# Substitutions in a minibinder against a Bradyrhizobium ester cyclase

A tryptophan sits in one of the strands that form this site on a Bradyrhizobium ester cyclase, with aliphatic side chains nearby and charged residues around them. The starting design is an 85-residue minibinder. All structures and binding outcomes here are computed, and none has been checked by experiment.

Target: MACATGNGSPAASAETVGSLLLDRYVAAVNAHDTAKFPELFTETYIQHSGRSPSGLSAQIENFHRILVSMPDVQLRVDDRIIAGDKVVARTTYSATHTQTIRDVPPTGKAFTFRTIDIWRVENGKFAEHWDLTDLSEVLNKLRGG

Starting binder: MTPEEQELARRFFEAFGMDPAKVEVGPNSVTFTSASGDLTSRVEREPDSFKLFLRDDDDDDEDEYAEVTFTPEEFEKLASGFRPR

Predicted starting complex, target first:
């Protein structure tokens, strides 16, 4: 049970809240539109990835950088698990390598890369994020192949 | 770590679908490292929690790990919920 307060409204379960939040995030990513990000991420959004600073504004800017790098990017959630206040997703991104990404010049090839994303949910929004990605390994194989 | 706990840790690495290059088993930890050495996942068992350590694959800083803590109930749910590839 995610909520124990008795303040007059039934609380949605942690699984319902986390799963809906993830669905809305995926929809925003696939629409290539950050207009809803303020509804999805807290202002202070703590980012543990070394690639991006924390904060809602930084998350919006980071996604815009992703779109510059991968203008046709699409996201698929392969598995999701809601555990306590954490949302864990195994994902696959698909894109065409038409831009320089992490110093790898474009190859023109379609590629996929994967992430594990872990978010902590606070008051119905993503408040904290950790991830693992194989993007650099995938790009190195594109360069070498 | 028990064999069951090691299998839970293996599921995190297998979630990427990459062929594992290395597995290091310690008294209270399991570390999986990719063939290139750039991608790692490590699970440590503590008395009241499990810690997952994720290395950022694009920084190449050997000491830069992101750490997330799960209760035992949360960790078991994560491990039993992910499907093998």
């Amino acid at each position: 049970m995610a909520c124990a307060t008795g303040n007059g409204s039934p609380a949605a379960s942690a699984e319902t809240v986390g799963s809906l939040l993830l669905d809305r995030y995926v929809a925003a990513v696939n629409a290539h539109d950050t207009a809803k990000f303020p509804e999805l991420f807290t202002e202070t959004y703590i980012q543990h990835s070394g690639r991006s600073p924390s904060g809602l504004s930084a998350q919006i800017e980071n996604f815009h950088r992703i779109l510059v790098s991968m203008p046709d990017v699409q996201l698929r959630v392969d598995d999701r698990i809601i555990a306590g206040d954490k949302v864990v997703a195994r994902t696959t991104y698909s894109a065409t390598h038409t831009q320089t990404i992490r110093d790898v010049p474009p190859t023109g090839k379609a590629f996929t890369f994967r992430t594990i994303d872990i978010w902590r949910v606070e008051n119905g929004k993503f408040a904290e994020h950790w991830d693992l990605t194989d993007l650099s390994e995938v790009l190195n194989k594109l360069r070498g192949g | 770590m028990t064999p069951e706990e090691q299998e839970l840790a293996r599921r995190f690495f297998e979630a990427f679908g990459m062929d594992p290059a290395k597995v290091e088993v310690g008294p209270n930890s399991v570390t999986f490292t990719s063939a290139s050495g750039d991608l790692t996942s490590r699970v440590e068992r503590e008395p009241d929690s499990f810690k997952l350590f994720l290395r950022d694959d694009d920084d190449d800083d050997e000491d830069e790990y992101a750490e997330v803590t799960f209760t035992p109930e949360e960790f078991e749910k994560l491990a039993s919920g992910f499907r093998p590839r």

Substitutions always refer to the binder, and each candidate is built on and compared with the best design so far.

## Candidate 1

My read on D38E, L39R, D59A and L78I is a probable gain in predicted affinity. In the binder's third strand, R39 trades packing on target L132 for a salt bridge with target E137. In its second helix, I78 keeps target A83 and V88 but leaves I81. Binder A59 gives up target G50, and binder E38 makes no lasting contact. The new charge pair may help, though it is not tested alone. All four carry forward.

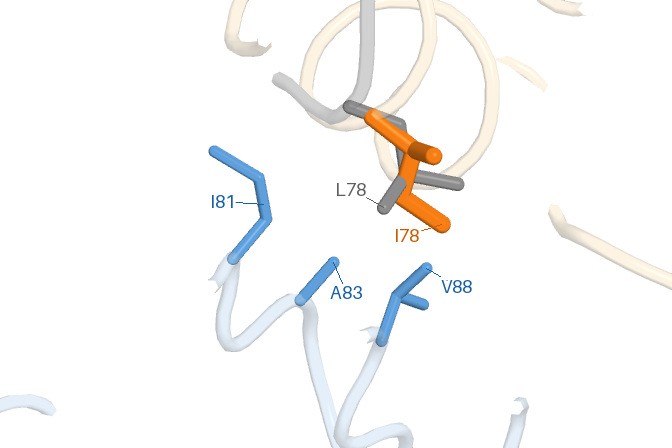
L78I beside target I81, A83 and V88, with the old side chain gray, the new one orange and target residues blue. Only one of the repeated predictions is pictured each time, with dashes for its possible hydrogen bonds; a bond that most other predictions lack is treated as absent in the text.

## Candidate 2

Predicted binding after G17D, F70Y and R85E is much weaker. Binder loop residue 17 loses its backbone hydrogen bond to target R114, perhaps because aspartate lacks glycine's flexibility. Binder Y70 still rests on target K86 and I118, while binder E85 finds no partner. The binder's R83 also loses its hold on target D79. None is kept.

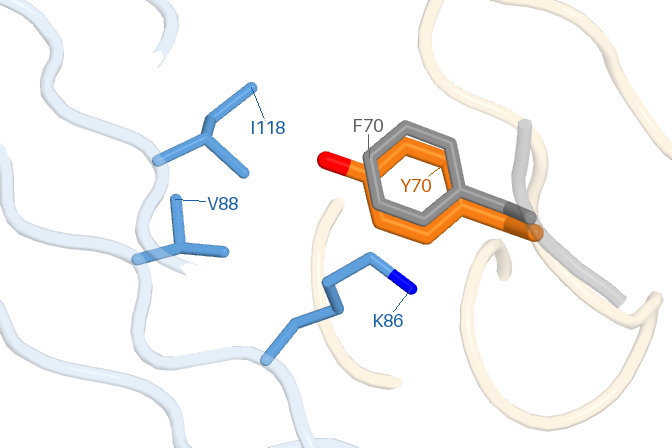
F70Y with target K86, V88 and I118.

## Candidate 3

With D19N, L54M, E64Q and R85K, the binder is expected to bind less strongly. In its fourth strand, M54 reaches beyond target L132 to I118 and W130, but nearby binder D56 loses hydrogen bonds to target S49 and G50. Binder N19 and Q64 stay unengaged, and K85 remains near the like charge of target R114. Wider hydrophobic contact does not ensure a gain, and the set is dropped.

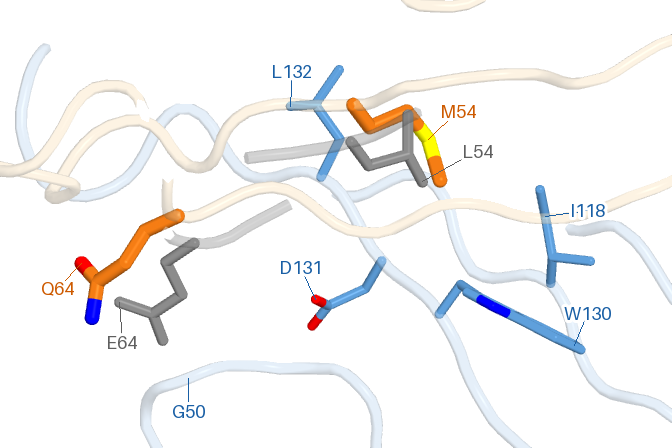
L54M and E64Q with target G50, I118, W130, D131 and L132.

## Candidate 4

My prediction is that R39L, D57A and K77A leave binding about unchanged. The alanines remove salt bridges from binder loop residue 57 to target R102 and from helix residue 77 to target E15. Binder L39 exchanges target E137 for packing on L132 and D134. Either these charge pairs add little or the new packing offsets them. The best design so far stands.

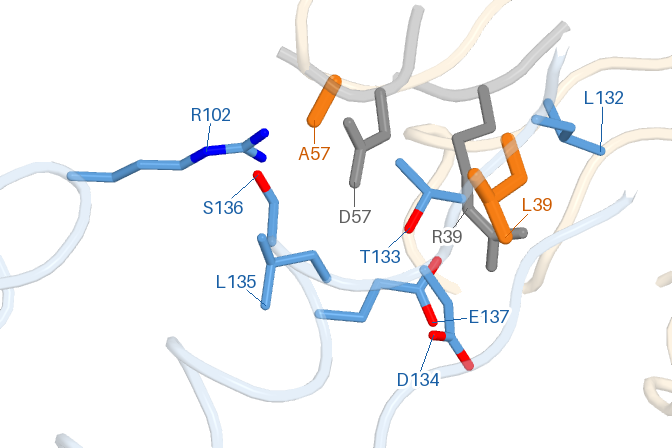
R39L and D57A with target R102 and L132 through E137.

## Candidate 5

When D57N, E74W and R85D are introduced, modelled binding is greatly weakened. Binder N57 loses target R102, although alanine there was tolerated. In the binder's second helix, W74 still covers target A83 and G84 but cannot pair with K86 as glutamate did. Binder D85 only grazes target R90. Tryptophan's bulk is one plausible cause, and all three are discarded.

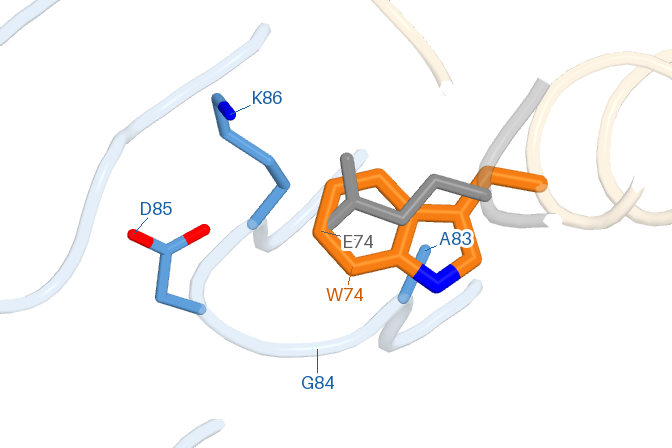
E74W with target A83, G84, D85 and K86.

## Candidate 6

I read L52H, L54R and R55F, all in the binder's fourth strand, as a probable loss in predicted affinity. Binder H52 and R54 both lie against target L132, and R54 hydrogen-bonds to the backbone of target D131. Binder F55 has no stable contact. Polar groups may be costly to bury against this hydrophobic patch. The leucines and R55 stay.

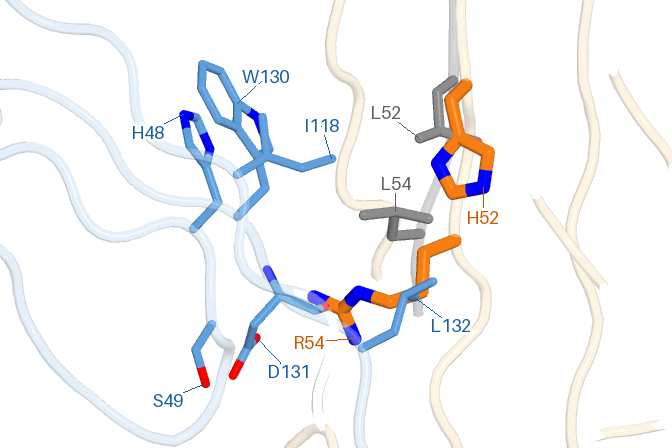
L54R and L52H with target H48, I118, W130, D131 and L132.

## Candidate 7

Computed binding after D19L, R39P and L52E is weaker. Binder P39 touches target L132 and gives up the E137 salt bridge, while binder L19 and E52 engage nothing. Leucine at 39 lost that bridge without a net penalty, so I suspect proline's poor fit in a strand, or the charge at 52. Nothing carries forward.

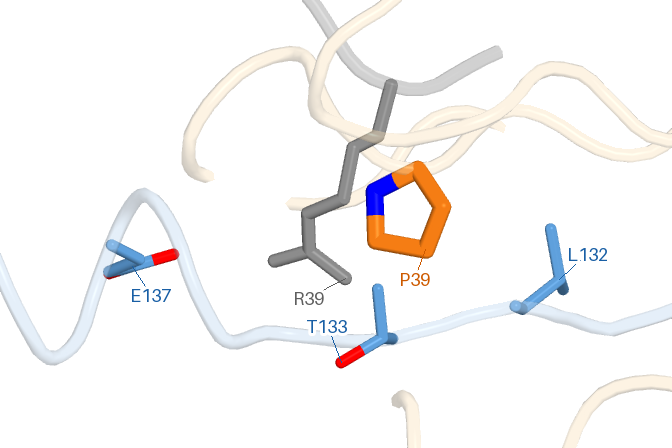
R39P with target L132, T133 and E137.

## Candidate 8

Given F16D, E64H and I78F, the binder is predicted to bind far less strongly. In its first helix, D16 loses target L132 and puts a carboxylate against hydrophobic I116, which is likely unfavorable. Binder F78 keeps target V88 but loses A83 despite its greater size. Binder H64 merely brushes target H48 and G50. The set is dropped.

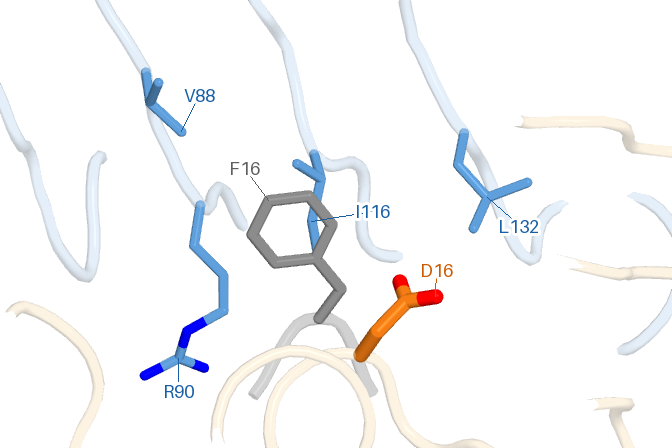
F16D with target V88, R90, I116 and L132.

## Candidate 9

I predict that L54I, K77A, I78L and F82L weaken binding. Binder I54 holds target L132, and L78 regains target I81. However, binder A77 loses target E15, and loop residue L82 keeps only I81 of the target patch that phenylalanine covered, while neighboring R83 releases target D79. Trimming 77 and 82 together may loosen this end of the binder. None is retained.

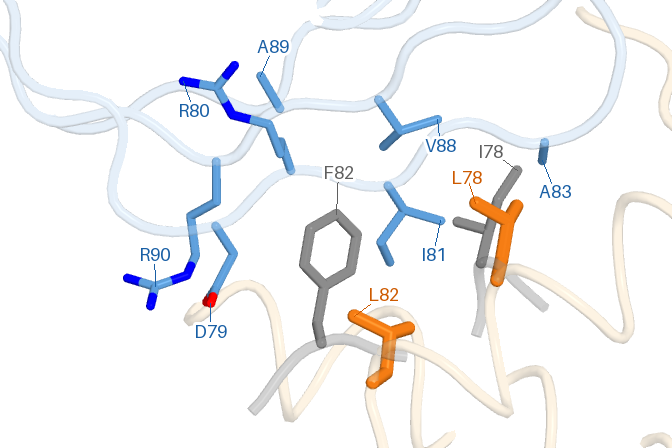
F82L and I78L with target D79, R80, I81, A83, V88 and R90.

## Candidate 10

When D56N, D57H and D58E enter the binder's acidic loop, predicted binding is essentially unchanged. The salt bridges from these positions to target R51 and R102 disappear. Binder N56 instead packs against target L132 and hydrogen-bonds to the backbone of D131 and T133. Removing a negative charge near target D131 may compensate. The best design so far remains.

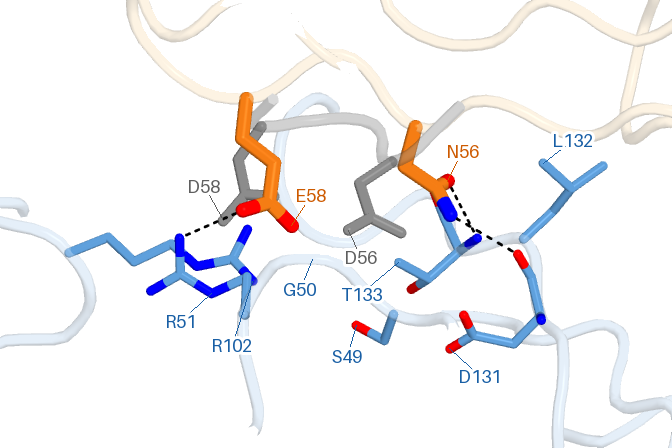
D56N and D58E with target G50, R51, R102, D131, L132 and T133.

## Candidate 11

My read on F12R, F13Y, E74L and F82I is a large predicted loss in affinity. The binder cannot be placed reliably, so its new contacts are unknown. Binder F12 and F13 had no consistent target contact and may support the fold from the first helix, while E74 and F82 touched the target directly. Either role could be disrupted. All four are discarded.

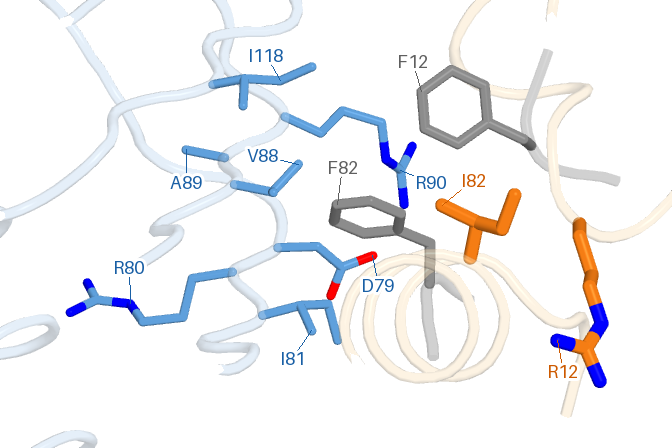
F82I and F12R laid onto the earlier design's pose, with target D79, I81, V88, R90 and I118.

## Candidate 12

Modelled binding after R39K, D56N, E64H and K77I is about the same. Binder K39 preserves the bridge to target E137, and N56 again turns toward the backbone of target D131 and T133. Binder H64 hydrogen-bonds to the backbone of target H48. Meanwhile, binder I77 loses target E15, and D57 loses target R102. Gains and losses seem to cancel, and the set is not adopted.

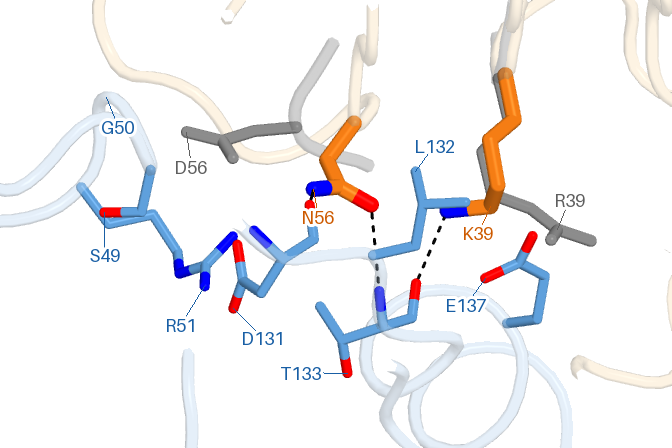
D56N and R39K with target R51, D131, L132, T133 and E137.

## Candidate 13

If the binder takes E64Y, V68L and I78M, it is expected to bind much less strongly. In its fifth strand, L68 meets target I118 and W130 just as valine did. Binder M78 shifts from target A83 and V88 to I81, and Y64 finds no partner. Longer side chains may crowd this hydrophobic surface, though the contacts do not settle the cause. None is kept.

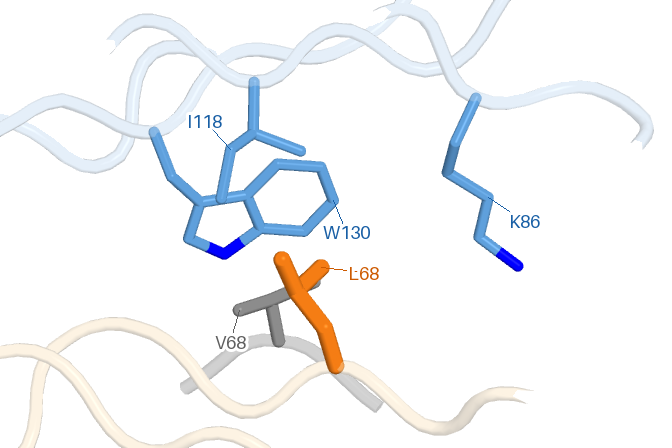
V68L with target K86, I118 and W130.

## Candidate 14

My prediction is that F16L, F70M and R85Q make little difference to binding. Binder L16 retains target I116 and L132 and adds R114 and T115, suggesting that a hydrophobic side chain here need not be aromatic. Binder M70 leaves target K86 and I118, while Q85 removes a positive charge near target R90 and R114. The best design so far stands.

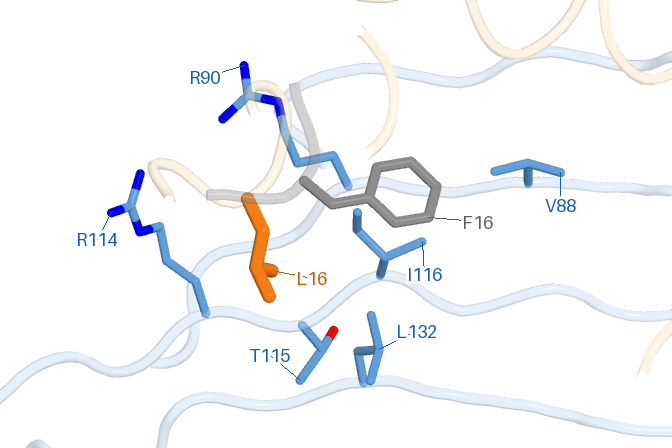
F16L with target R114, T115, I116 and L132.

## Candidate 15

With D56H, D57T and R85W introduced, computed binding stays about level. Binder H56 lies against target L132 and bonds to the backbone of D131, much as asparagine did. Binder T57 loses target R102, while W85 settles on target R90, R114 and I116. The acidic loop again appears tolerant. These substitutions are not carried forward.

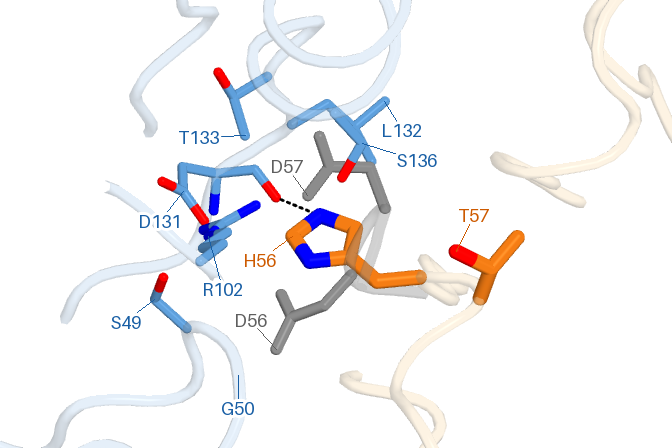
D56H and D57T with target G50, R102, D131, L132 and S136.

## Candidate 16

I read R39L, I78V and R85E as a probable gain in predicted affinity. Binder L39 swaps target E137 for packing on L132 and D134, and the smaller V78 keeps target V88. Binder E85 turns repulsion from target R90 into a salt bridge, though it sits near target D78. That pairing may help, but R85E also appeared in the much weaker candidate 2, where it did not form. All three carry forward.

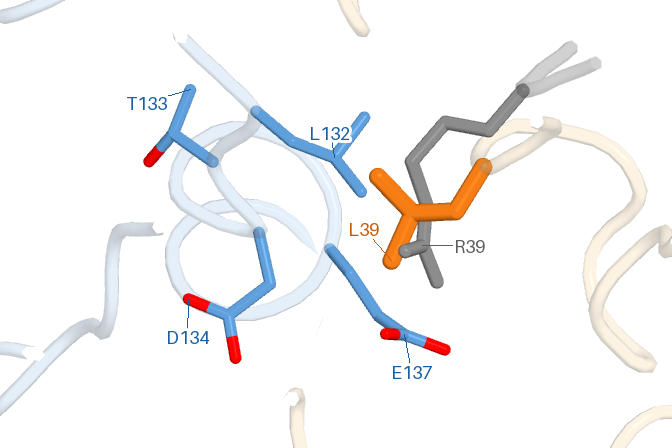
R39L with target L132, T133, D134 and E137.

## Candidate 17

Predicted binding after L39Y, K77M and F82Y is much weaker. Binder Y39 adds target T133 to its packing, but M77 loses the bridge to target E15 and its contacts with I81 and I82. Binder Y82 pulls away from target V88 and R90, only skimming D79 and I81. Its hydroxyl may fit poorly in that largely hydrophobic spot. The set is dropped.

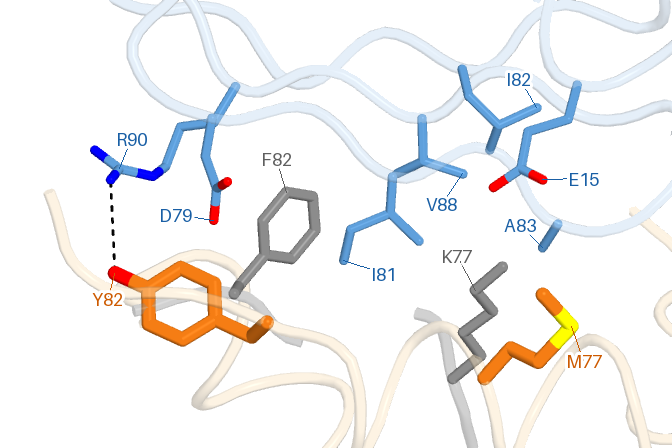
F82Y and K77M with target E15, D79, I81, I82, V88 and R90.

## Candidate 18

Edited by T40S, D56M and F82L, the binder is predicted to bind more strongly. Binder M56 gives up polar contacts with target S49, G50 and R51 but removes a like charge beside D131, and binder D60 now pairs with target R51. Binder L82 holds target D79, I81 and V88, more than in candidate 9, so its fit appears to depend on context. Binder S40, like threonine, hardly meets target L132. All three are kept.

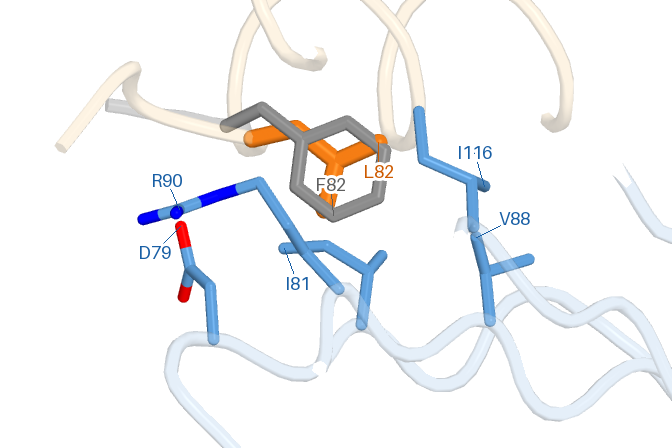
F82L with target D79, I81, V88, R90 and I116.

## What the predictions favor

Candidate 18 is the best design overall, with a confidently modelled interface and much stronger predicted binding than the start. It carries D38E, T40S, D56M, D59A, L78V, F82L and R85E, with position 39 back to leucine.

Final binder: MTPEEQELARRFFEAFGMDPAKVEVGPNSVTFTSASGELSSRVEREPDSFKLFLRMDDADDEDEYAEVTFTPEEFEKVASGLRPE

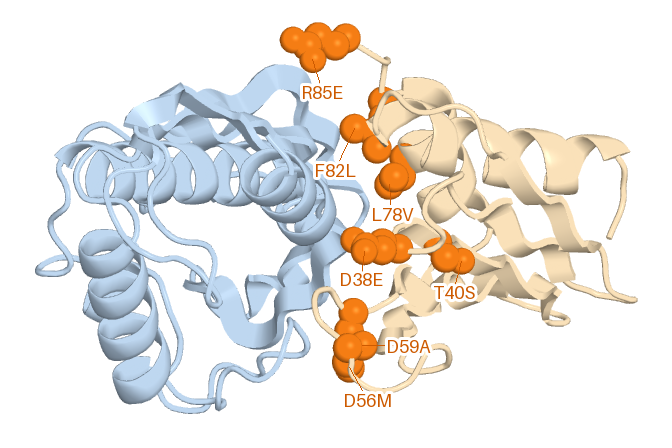
The final complex, with the target pale blue, the binder pale orange and side chains that differ from the start as orange spheres.

Every candidate combines substitutions, so preferences at single positions are inferences. The predictions favor hydrophobic cover for the target's strands: binder F16 or leucine on target I116 and L132, binder L54 on target W130, and binder V68 on target I118 and W130. At target I81 and V88, they favor compact valine or isoleucine at binder 78, with leucine or phenylalanine at 82. Backbone hydrogen bonds from binder E67 and T69 to target W130 and K86 hold the fifth strand in place.

The polar rim is more forgiving. Binder 39 accepts leucine or a basic residue, and 56 does not need its charge. The final design pairs binder D57 and D58 with target R102, binder K77 with target E15, and binder R83 with target D79, although the R102 and E15 bridges can be lost without a net predicted penalty.

The changes to avoid, each seen only in candidates predicted to be weaker, are charge at binder 12, 16, 52 or 54, proline at 39, tyrosine at 39, 70 or 82, larger side chains at 68 or 78, and replacement of G17 with aspartate or E74 with a hydrophobic residue.